# Reshaping a minibinder's interface with a HIT family protein

The starting design is a helical minibinder of 92 residues that sits against a loop-rich surface of a HIT family protein from Bacilli. Every structure and binding outcome here is computed rather than measured.

Target: MACIFCQPQPYVLENELAAAFYDLHPVSPGHLLIIPKAHYATYFDVPETTRTAMLTLLDQAKVMLDEARHPDGYNIGINVDAAAGQTVMHCHIHLIPRYHGDVPNPAGGIRKMLPHEAQ

Starting binder: GRSVAQALLNYALNNMPRKEAREAKKKYYELSDEEIMEIVEKVAKKHWTVKLLKNLYNVLYKFVPEKDKKTLEEYYKILRKVVEEGERERNQ

Predicted complex (target, then binder):
């Protein structure tokens, strides 16, 4: 199958090399994905100029979400390869707004991806 | 297993104020498809462009079961009209 993120998405922001659209299955209201327009499988395949464009758009997306939704915080993350849970092999940054009370104990954040310290 | 209306509402939650989005998500098993589409239409009219809607439709068309594609097409026609009106109003 062709790469789904290479096809037009319902973009809410874009620049020359990057675009952003809401996740179809948001984990929180305002959950955005930021992608390179060109196809690169993982973050580490993305050229520096394109990484810069994605990060510029990330900053713009935060401003948009702050104004529209007033989140109390954010998680920012990238899943790289299947072992880390990447399922679409087109690099995408998750920008996940957080709101006080959305979970009982948010402390630790991204560290909770692996609930056991001993593997 | 979710209706087309529920899939559209799940996406529309991204444009709703945070407390309203949380409440809608908790209740959408209790709402009829008509009630859900009334919410989606209000959100779409206020926030969506025709280009965004067309792209959303094309993506959703790939995910919905064959039996639901006609329903998605029908909702797209309705949403297209309200989004065109809303976009026109915002451009004036």
């Amino acid at each position: 199958m062709a790469c789904i993120f290479c096809q037009p998405q319902p973009y809410v922001l874009e620049n020359e090399l990057a675009a952003a659209f809401y996740d179809l299955h948001p984990v929180s209201p305002g959950h955005l994905l930021i992608i390179p327009k060109a196809h690169y499988a993982t973050y580490f395949d993305v050229p520096e100029t394109t990484r810069t464009a994605m990060l510029t758009l990330l900053d713009q997306a935060k401003v948009m979400l702050d104004e529209a939704r007033h989140p109390d915080g954010y998680n920012i993350g990238i899943n790289v390869d299947a072992a880390a849970g990447q399922t679409v092999m087109h690099c995408h940054i998750h920008l996940i707004p957080r709101y006080h009370g959305d979970v009982p104990n948010p402390a630790g954040g991204i560290r909770k991806m692996l609930p056991h310290e001993a593997q | 297993g979710r209706s087309v209306a529920q899939a559209l509402l799940n996406y529309a939650l991204n444009n709703m104020p945070r407390k309203e989005a949380r409440e809608a998500k908790k209740k959408y098993y209790e709402l009829s498809d008509e009630e859900i589409m009334e919410i989606v239409e209000k959100v779409a009219k206020k926030h969506w462009t025709v280009k965004l809607l067309k792209n959303l439709y094309n993506v959703l068309y790939k995910f919905v079961p064959e039996k639901d594609k006609k329903t998605l097409e029908e909702y797209y026609k309705i949403l297209r009209k309200v989004v065109e009106e809303g976009e026109r109003e915002r451009n004036q």

On binder helix 1, Tyr11 lies against target Pro10, Tyr22 and Leu24, while Asn14 nestles among target Tyr22, Pro26 and Gly30. Helix 2 reaches target Asp72 and Tyr99, and helix 4 covers target Ile4, Gln7 to Pro10, and Leu24.

Each candidate is made by editing the reference, the best binder so far.

## 1. Y11W+A21V

Y11W+A21V versus the reference: predicted binding is weaker. Binder Tyr11 fits against three target side chains, while Ala21 grazes target Pro29 and Arg69. Both replacements add bulk and may crowd the interface, but the candidate has no reliable pose to confirm this.

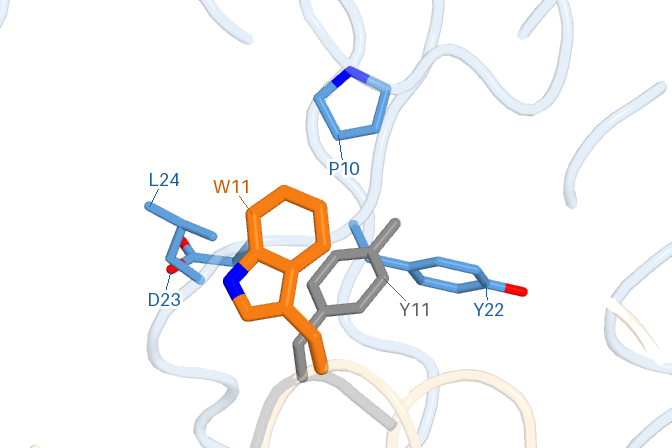
Y11W is overlaid on the reference pose near target Pro10, Tyr22 and Leu24, with the old side chain gray, the new orange and the target blue. Here and below, any dashes link polar atoms that lie close in one sampled model; some don't hold up in repeat predictions, and the text doesn't count them.

## 2. N10F+N55Y

Introduce N10F+N55Y and what you get is a decline in predicted binding. The two asparagines hydrogen-bond to the target backbone, at Leu24 and Gln9 respectively. Bulky rings may sacrifice those bonds, though their placement is uncertain.

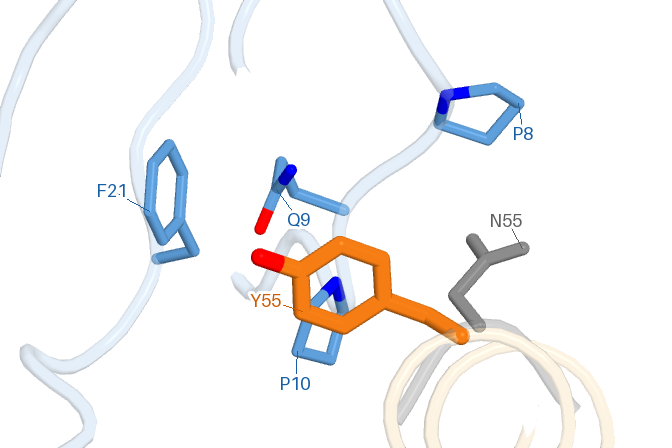
N55Y is overlaid on the reference pose near target Pro8, Gln9 and Pro10.

## 3. N14L+R18L

N14L+R18L renders the modelled binder less sticky toward the target. Binder Asn14 hydrogen-bonds to the backbone of target Gly30, and binder Arg18 forms a salt bridge with target Asp72. Leucine side chains can do neither, and no dependable pose emerges.

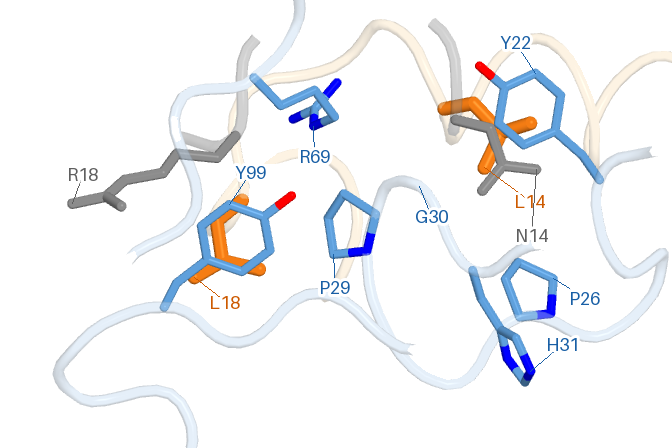
N14L+R18L appears with target Tyr22, Gly30, Arg69 and Tyr99.

## 4. R18V+N55R

Here is the takeaway for R18V+N55R: predicted binding improves greatly. Binder Val18 gives up the salt bridge but stays against target Tyr99. Binder Arg55 keeps the asparagine's contacts with target Pro8, Gln9 and Pro10.

Meanwhile, binder Asn14 gains hydrogen bonds to the backbone of target Asp23 and His31, suggesting that helix 1 seats better. Neither edit can be credited alone, and both enter the reference.

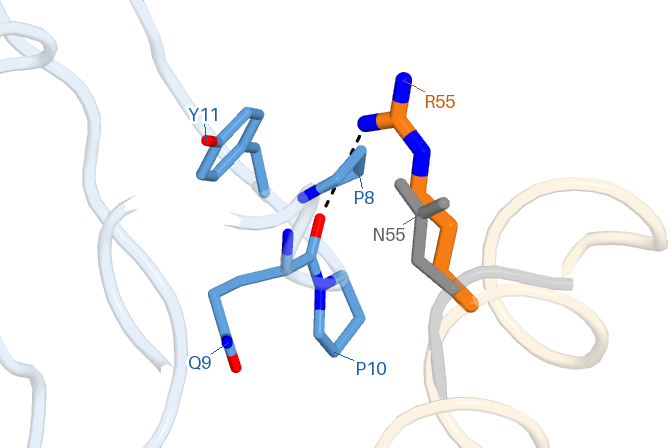
N55R appears beside target Pro8, Gln9, Pro10 and Tyr11.

## 5. N14H

N14H versus the reference: predicted binding is much weaker. Histidine keeps the bonds to target Asp23 and Gly30 but loses the one to His31, and binder Leu52 leaves target Pro10. The ring probably fits this backbone-lined site less exactly than a small amide.

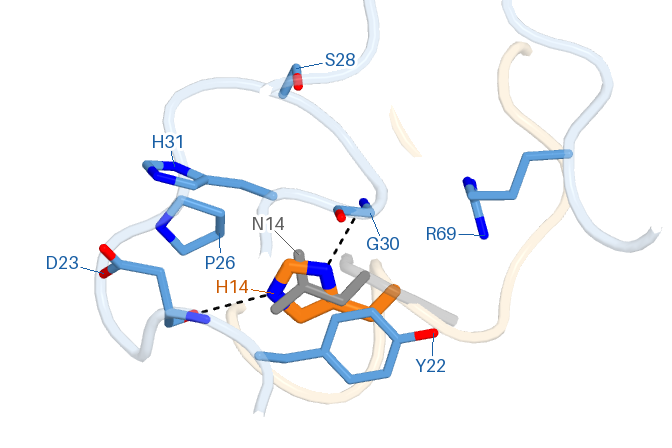
N14H appears among target Asp23, Gly30 and His31.

## 6. N15F

Introduce N15F and the result is a large improvement in predicted binding. Binder Asn15 only brushes target Tyr22 and Arg69, whereas phenylalanine rests against Tyr22. Burying aromatic surface against that ring plausibly explains the gain. The edit is carried forward.

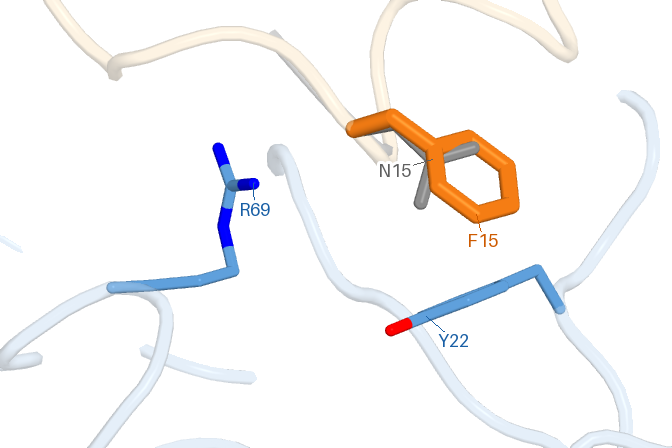
N15F is shown with target Tyr22 and Arg69.

## 7. M16W

M16W makes the modelled binder far less sticky. Either residue bonds to target Arg69 through its own backbone, so the indole adds no steady contact. Binder Leu56 now meets target Pro10, but nothing in the contacts explains the drop.

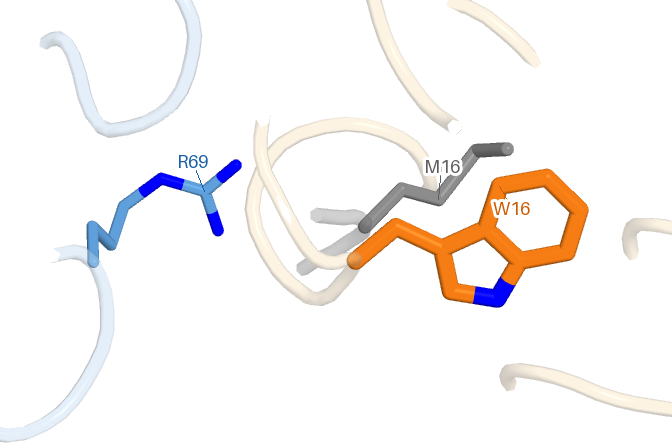
M16W is shown beside target Arg69.

## 8. R22N+L52W

The takeaway for R22N+L52W: predicted binding deteriorates sharply. Binder Trp52 stays on target Pro10 and adds hydrogen bonds to the target backbone at Pro10 and Tyr11. However, binder residue 22 loses its light touch on target Tyr99 to Asp102, and binder Asn14 loses its bonds to target Asp23 and His31. A local gain may thus come with poorer seating elsewhere.

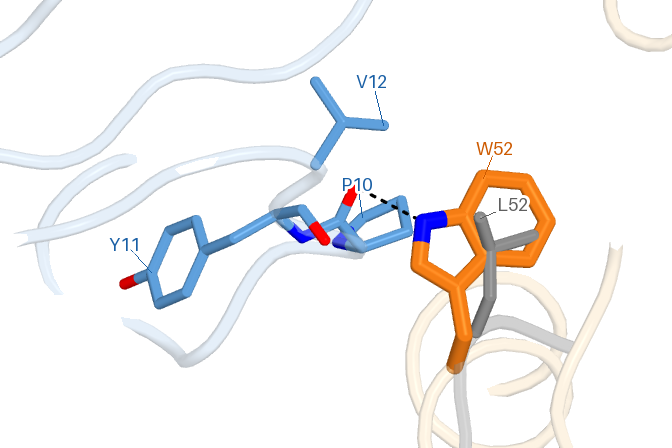
L52W appears with target Pro10, Tyr11 and Val12.

## 9. R55N+K62L

R55N+K62L versus the reference: predicted binding is about equivalent. Binder Asn55 retains the bond to target Gln9 but lacks arginine's contact with target Tyr11. Binder Leu62 settles on target Ile4, which lysine only skims. The effects may cancel or both be small, and the reference stands.

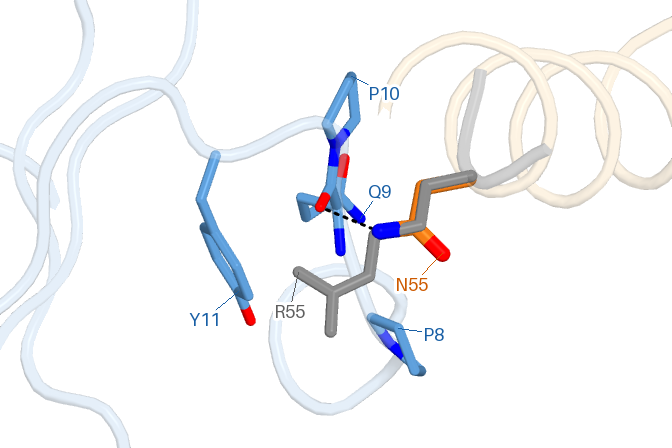
R55N is shown along target Pro8 to Tyr11.

## 10. N14W

Introduce N14W and you get a steep decline in predicted binding. Binder Asn14 bonds to the target backbone at Asp23, Gly30 and His31. Tryptophan is probably too large for this niche, and the candidate cannot be placed with confidence.

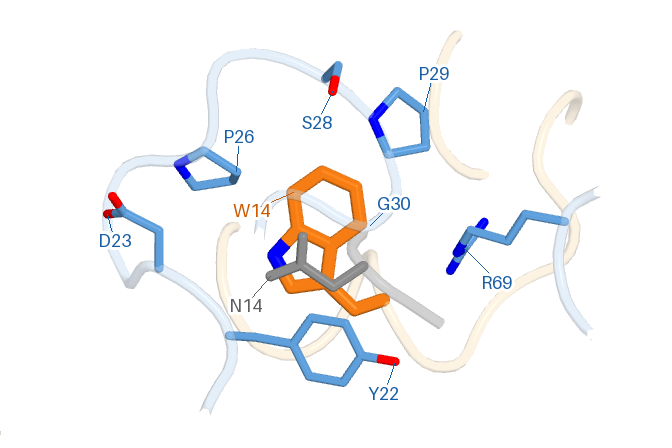
N14W appears among target Tyr22, Asp23, Pro26 and Gly30.

## 11. N14H+F63D

N14H+F63D leaves the modelled binder less sticky. Histidine again forfeits the bond to target His31. Binder Asp63 also loses phenylalanine's packing against target Ile4 and Leu24, nonpolar partners that offer little to a carboxylate.

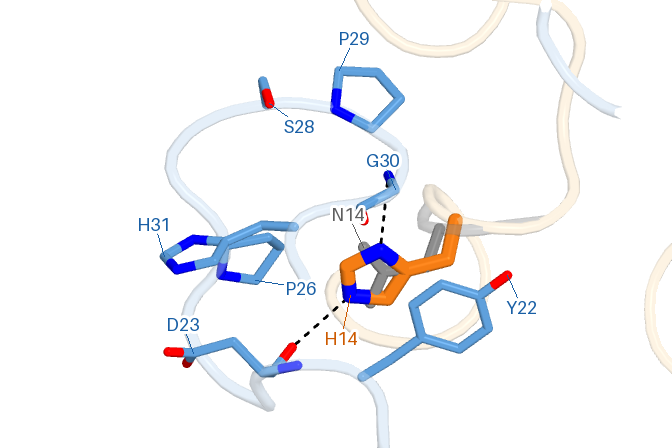
N14H is shown with target Asp23, Gly30 and His31.

## 12. R55T+L56I

For R55T+L56I, the takeaway is that predicted binding deteriorates greatly. The shorter Thr55 no longer reaches target Pro8 or Tyr11 and drops the bond to Gln9. Binder Ile56 loses leucine's faint contact with target Pro10 and Leu24. Both replacements are beta-branched, which may also destabilize helix 4.

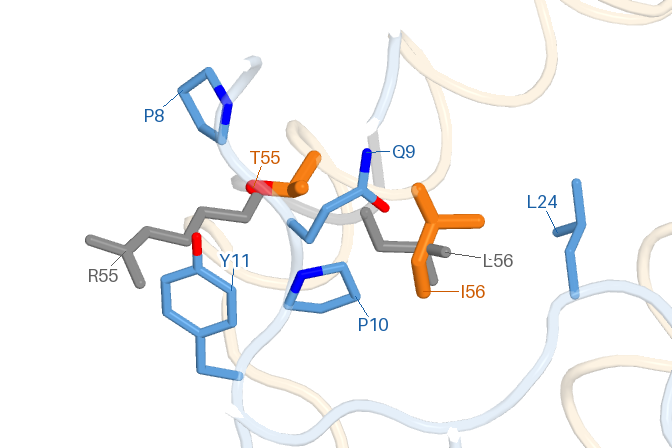
R55T+L56I appears with target Pro8 to Tyr11 and Leu24.

## 13. L56M+K62N

L56M+K62N versus the reference: predicted binding is much weaker. Binder Met56 still grazes target Pro10 but not Leu24, and binder Asn62 loses lysine's slight contact with target Ile4 and Gln7. Such small changes do not account for so large a decline.

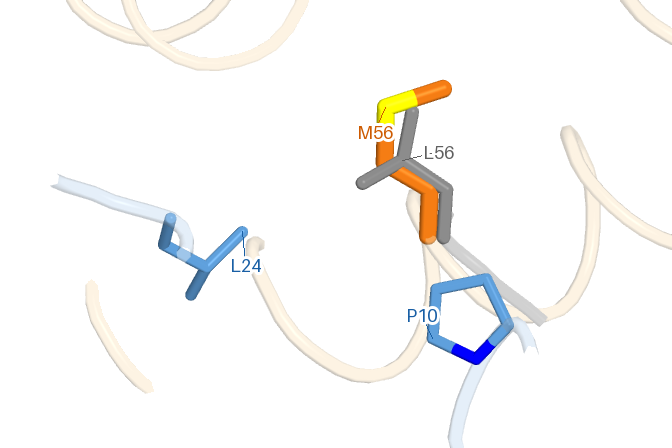
L56M is shown near target Pro10 and Leu24.

## 14. L13M+P17Y

Introduce L13M+P17Y and predicted binding falls steeply. Both positions start with only marginal contacts. The backbone of binder Met13 now bonds to target Arg69, and binder Tyr17 meets target Ala68, but binder Arg55 loses its bond to target Gln9. Removing proline may also loosen the loop between the binder's first two helices.

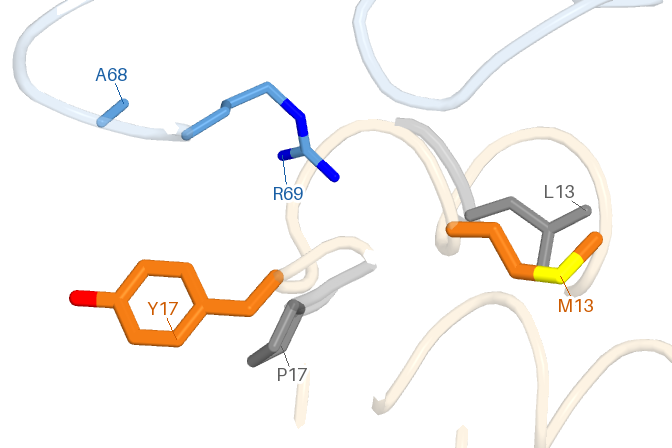
L13M+P17Y appears beside target Ala68 and Arg69.

## 15. N14L+R55L

N14L+R55L renders the modelled binder far less sticky. Both original side chains hydrogen-bond to the target backbone, which leucine's cannot do. Losing those anchors is a likely cause, although there is no trustworthy pose to inspect.

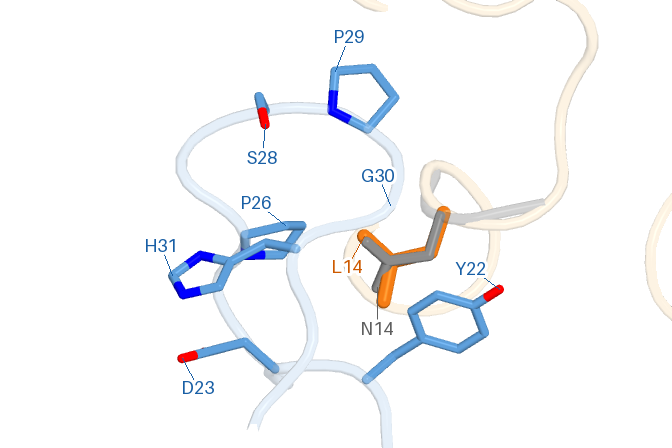
N14L is overlaid on the reference pose near target Asp23, Gly30 and His31.

## 16. N14H

The takeaway for N14H, now alongside binder Phe15: predicted binding deteriorates. The bond to target His31 disappears again. Since this edit suffices for a decline, candidate 11 says little about the separate cost of F63D.

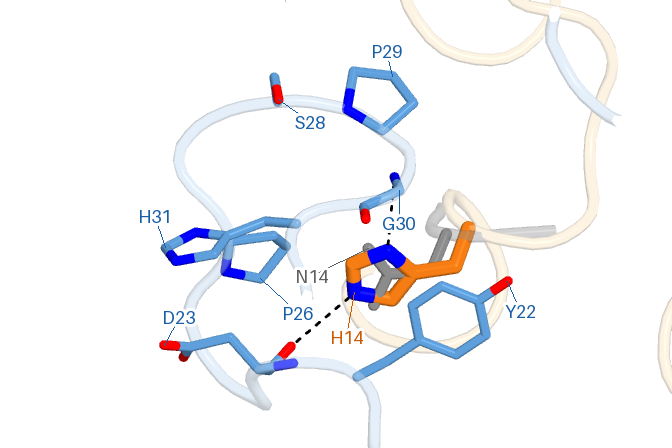
N14H appears with target Tyr22, Asp23, Gly30 and His31.

## 17. R2E+K62L

R2E+K62L versus the reference: predicted binding is stronger. Binder Arg2 has no stable target partner, whereas Glu2 touches and hydrogen-bonds to target His25, which binder Asn10 now also contacts. Binder Leu62 again supplies a nonpolar surface for target Ile4. A carboxylate suits a histidine donor, but neither edit is tested alone. Both are kept.

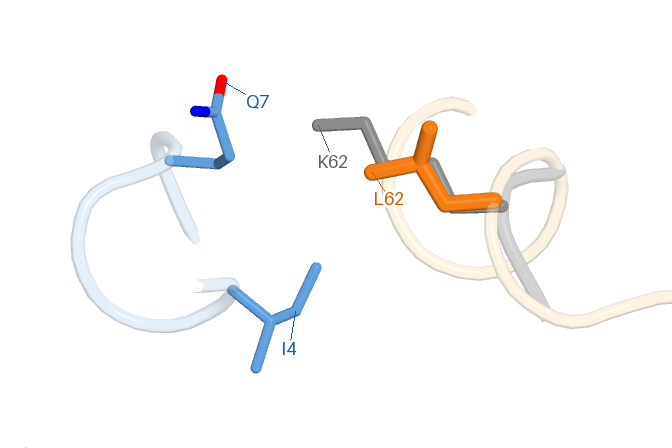
K62L is shown with target Ile4 and Gln7.

## 18. Y28M+F63L

Introduce Y28M+F63L and you get an improvement in predicted binding. Binder Leu63 keeps target Ile4 but releases Leu24, and binder Val59 joins the packing on target Ile4. Binder residue 28 has no lasting target contact in either form, and binder Arg55 loses its bond to target Gln9. Closer packing around target Ile4 may help, though the contacts leave the cause unclear. Both edits are kept.

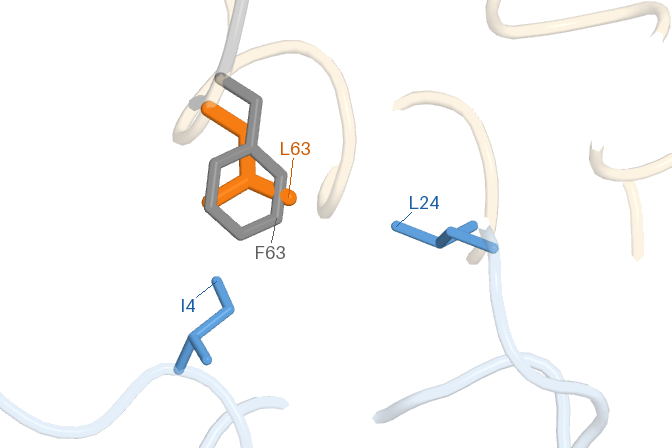
F63L is shown with target Ile4 and Leu24.

## What the target wants

Candidate 18 is the best design, with a confidently modelled interface and far better predicted binding than the start. It carries R2E+N15F+R18V+Y28M+N55R+K62L+F63L.

Final binder: GESVAQALLNYALNFMPVKEAREAKKKMYELSDEEIMEIVEKVAKKHWTVKLLKRLYNVLYLLVPEKDKKTLEEYYKILRKVVEEGERERNQ

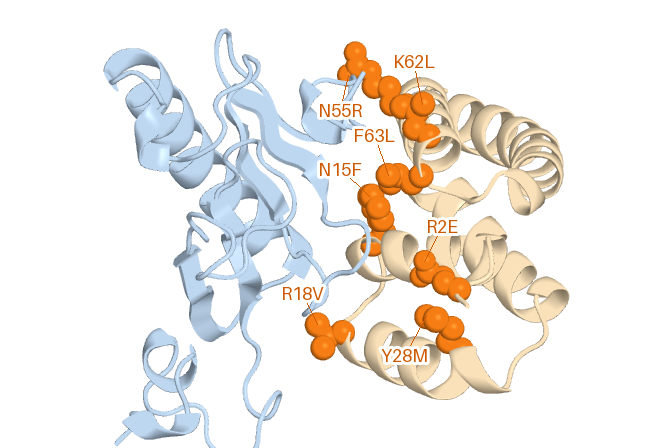
The final complex shows the target in pale blue, the binder in pale orange and side chains that differ from the start as orange spheres.

The predictions most clearly favor asparagine at binder position 14, bonding to the target backbone at Asp23, Gly30 and His31, and phenylalanine at 15, against target Tyr22. Binder Tyr11 extends this patch to target Pro10 and Leu24.

Paired edits give less direct support for the rest: valine at 18 against target Pro29 and Tyr99, arginine or asparagine at 55 along target Pro8 to Pro10, glutamate at 2 for target His25, and aliphatic side chains at 59, 62 and 63 around target Ile4.

The predictions disfavor rings at binder position 14 and tryptophan at 16. Less directly, they caution against leucine at 14, tryptophan at 11 or 52, and replacing binder Pro17 or Leu56. An added contact appears worthwhile only if the hydrogen bonds around binder Asn14 survive.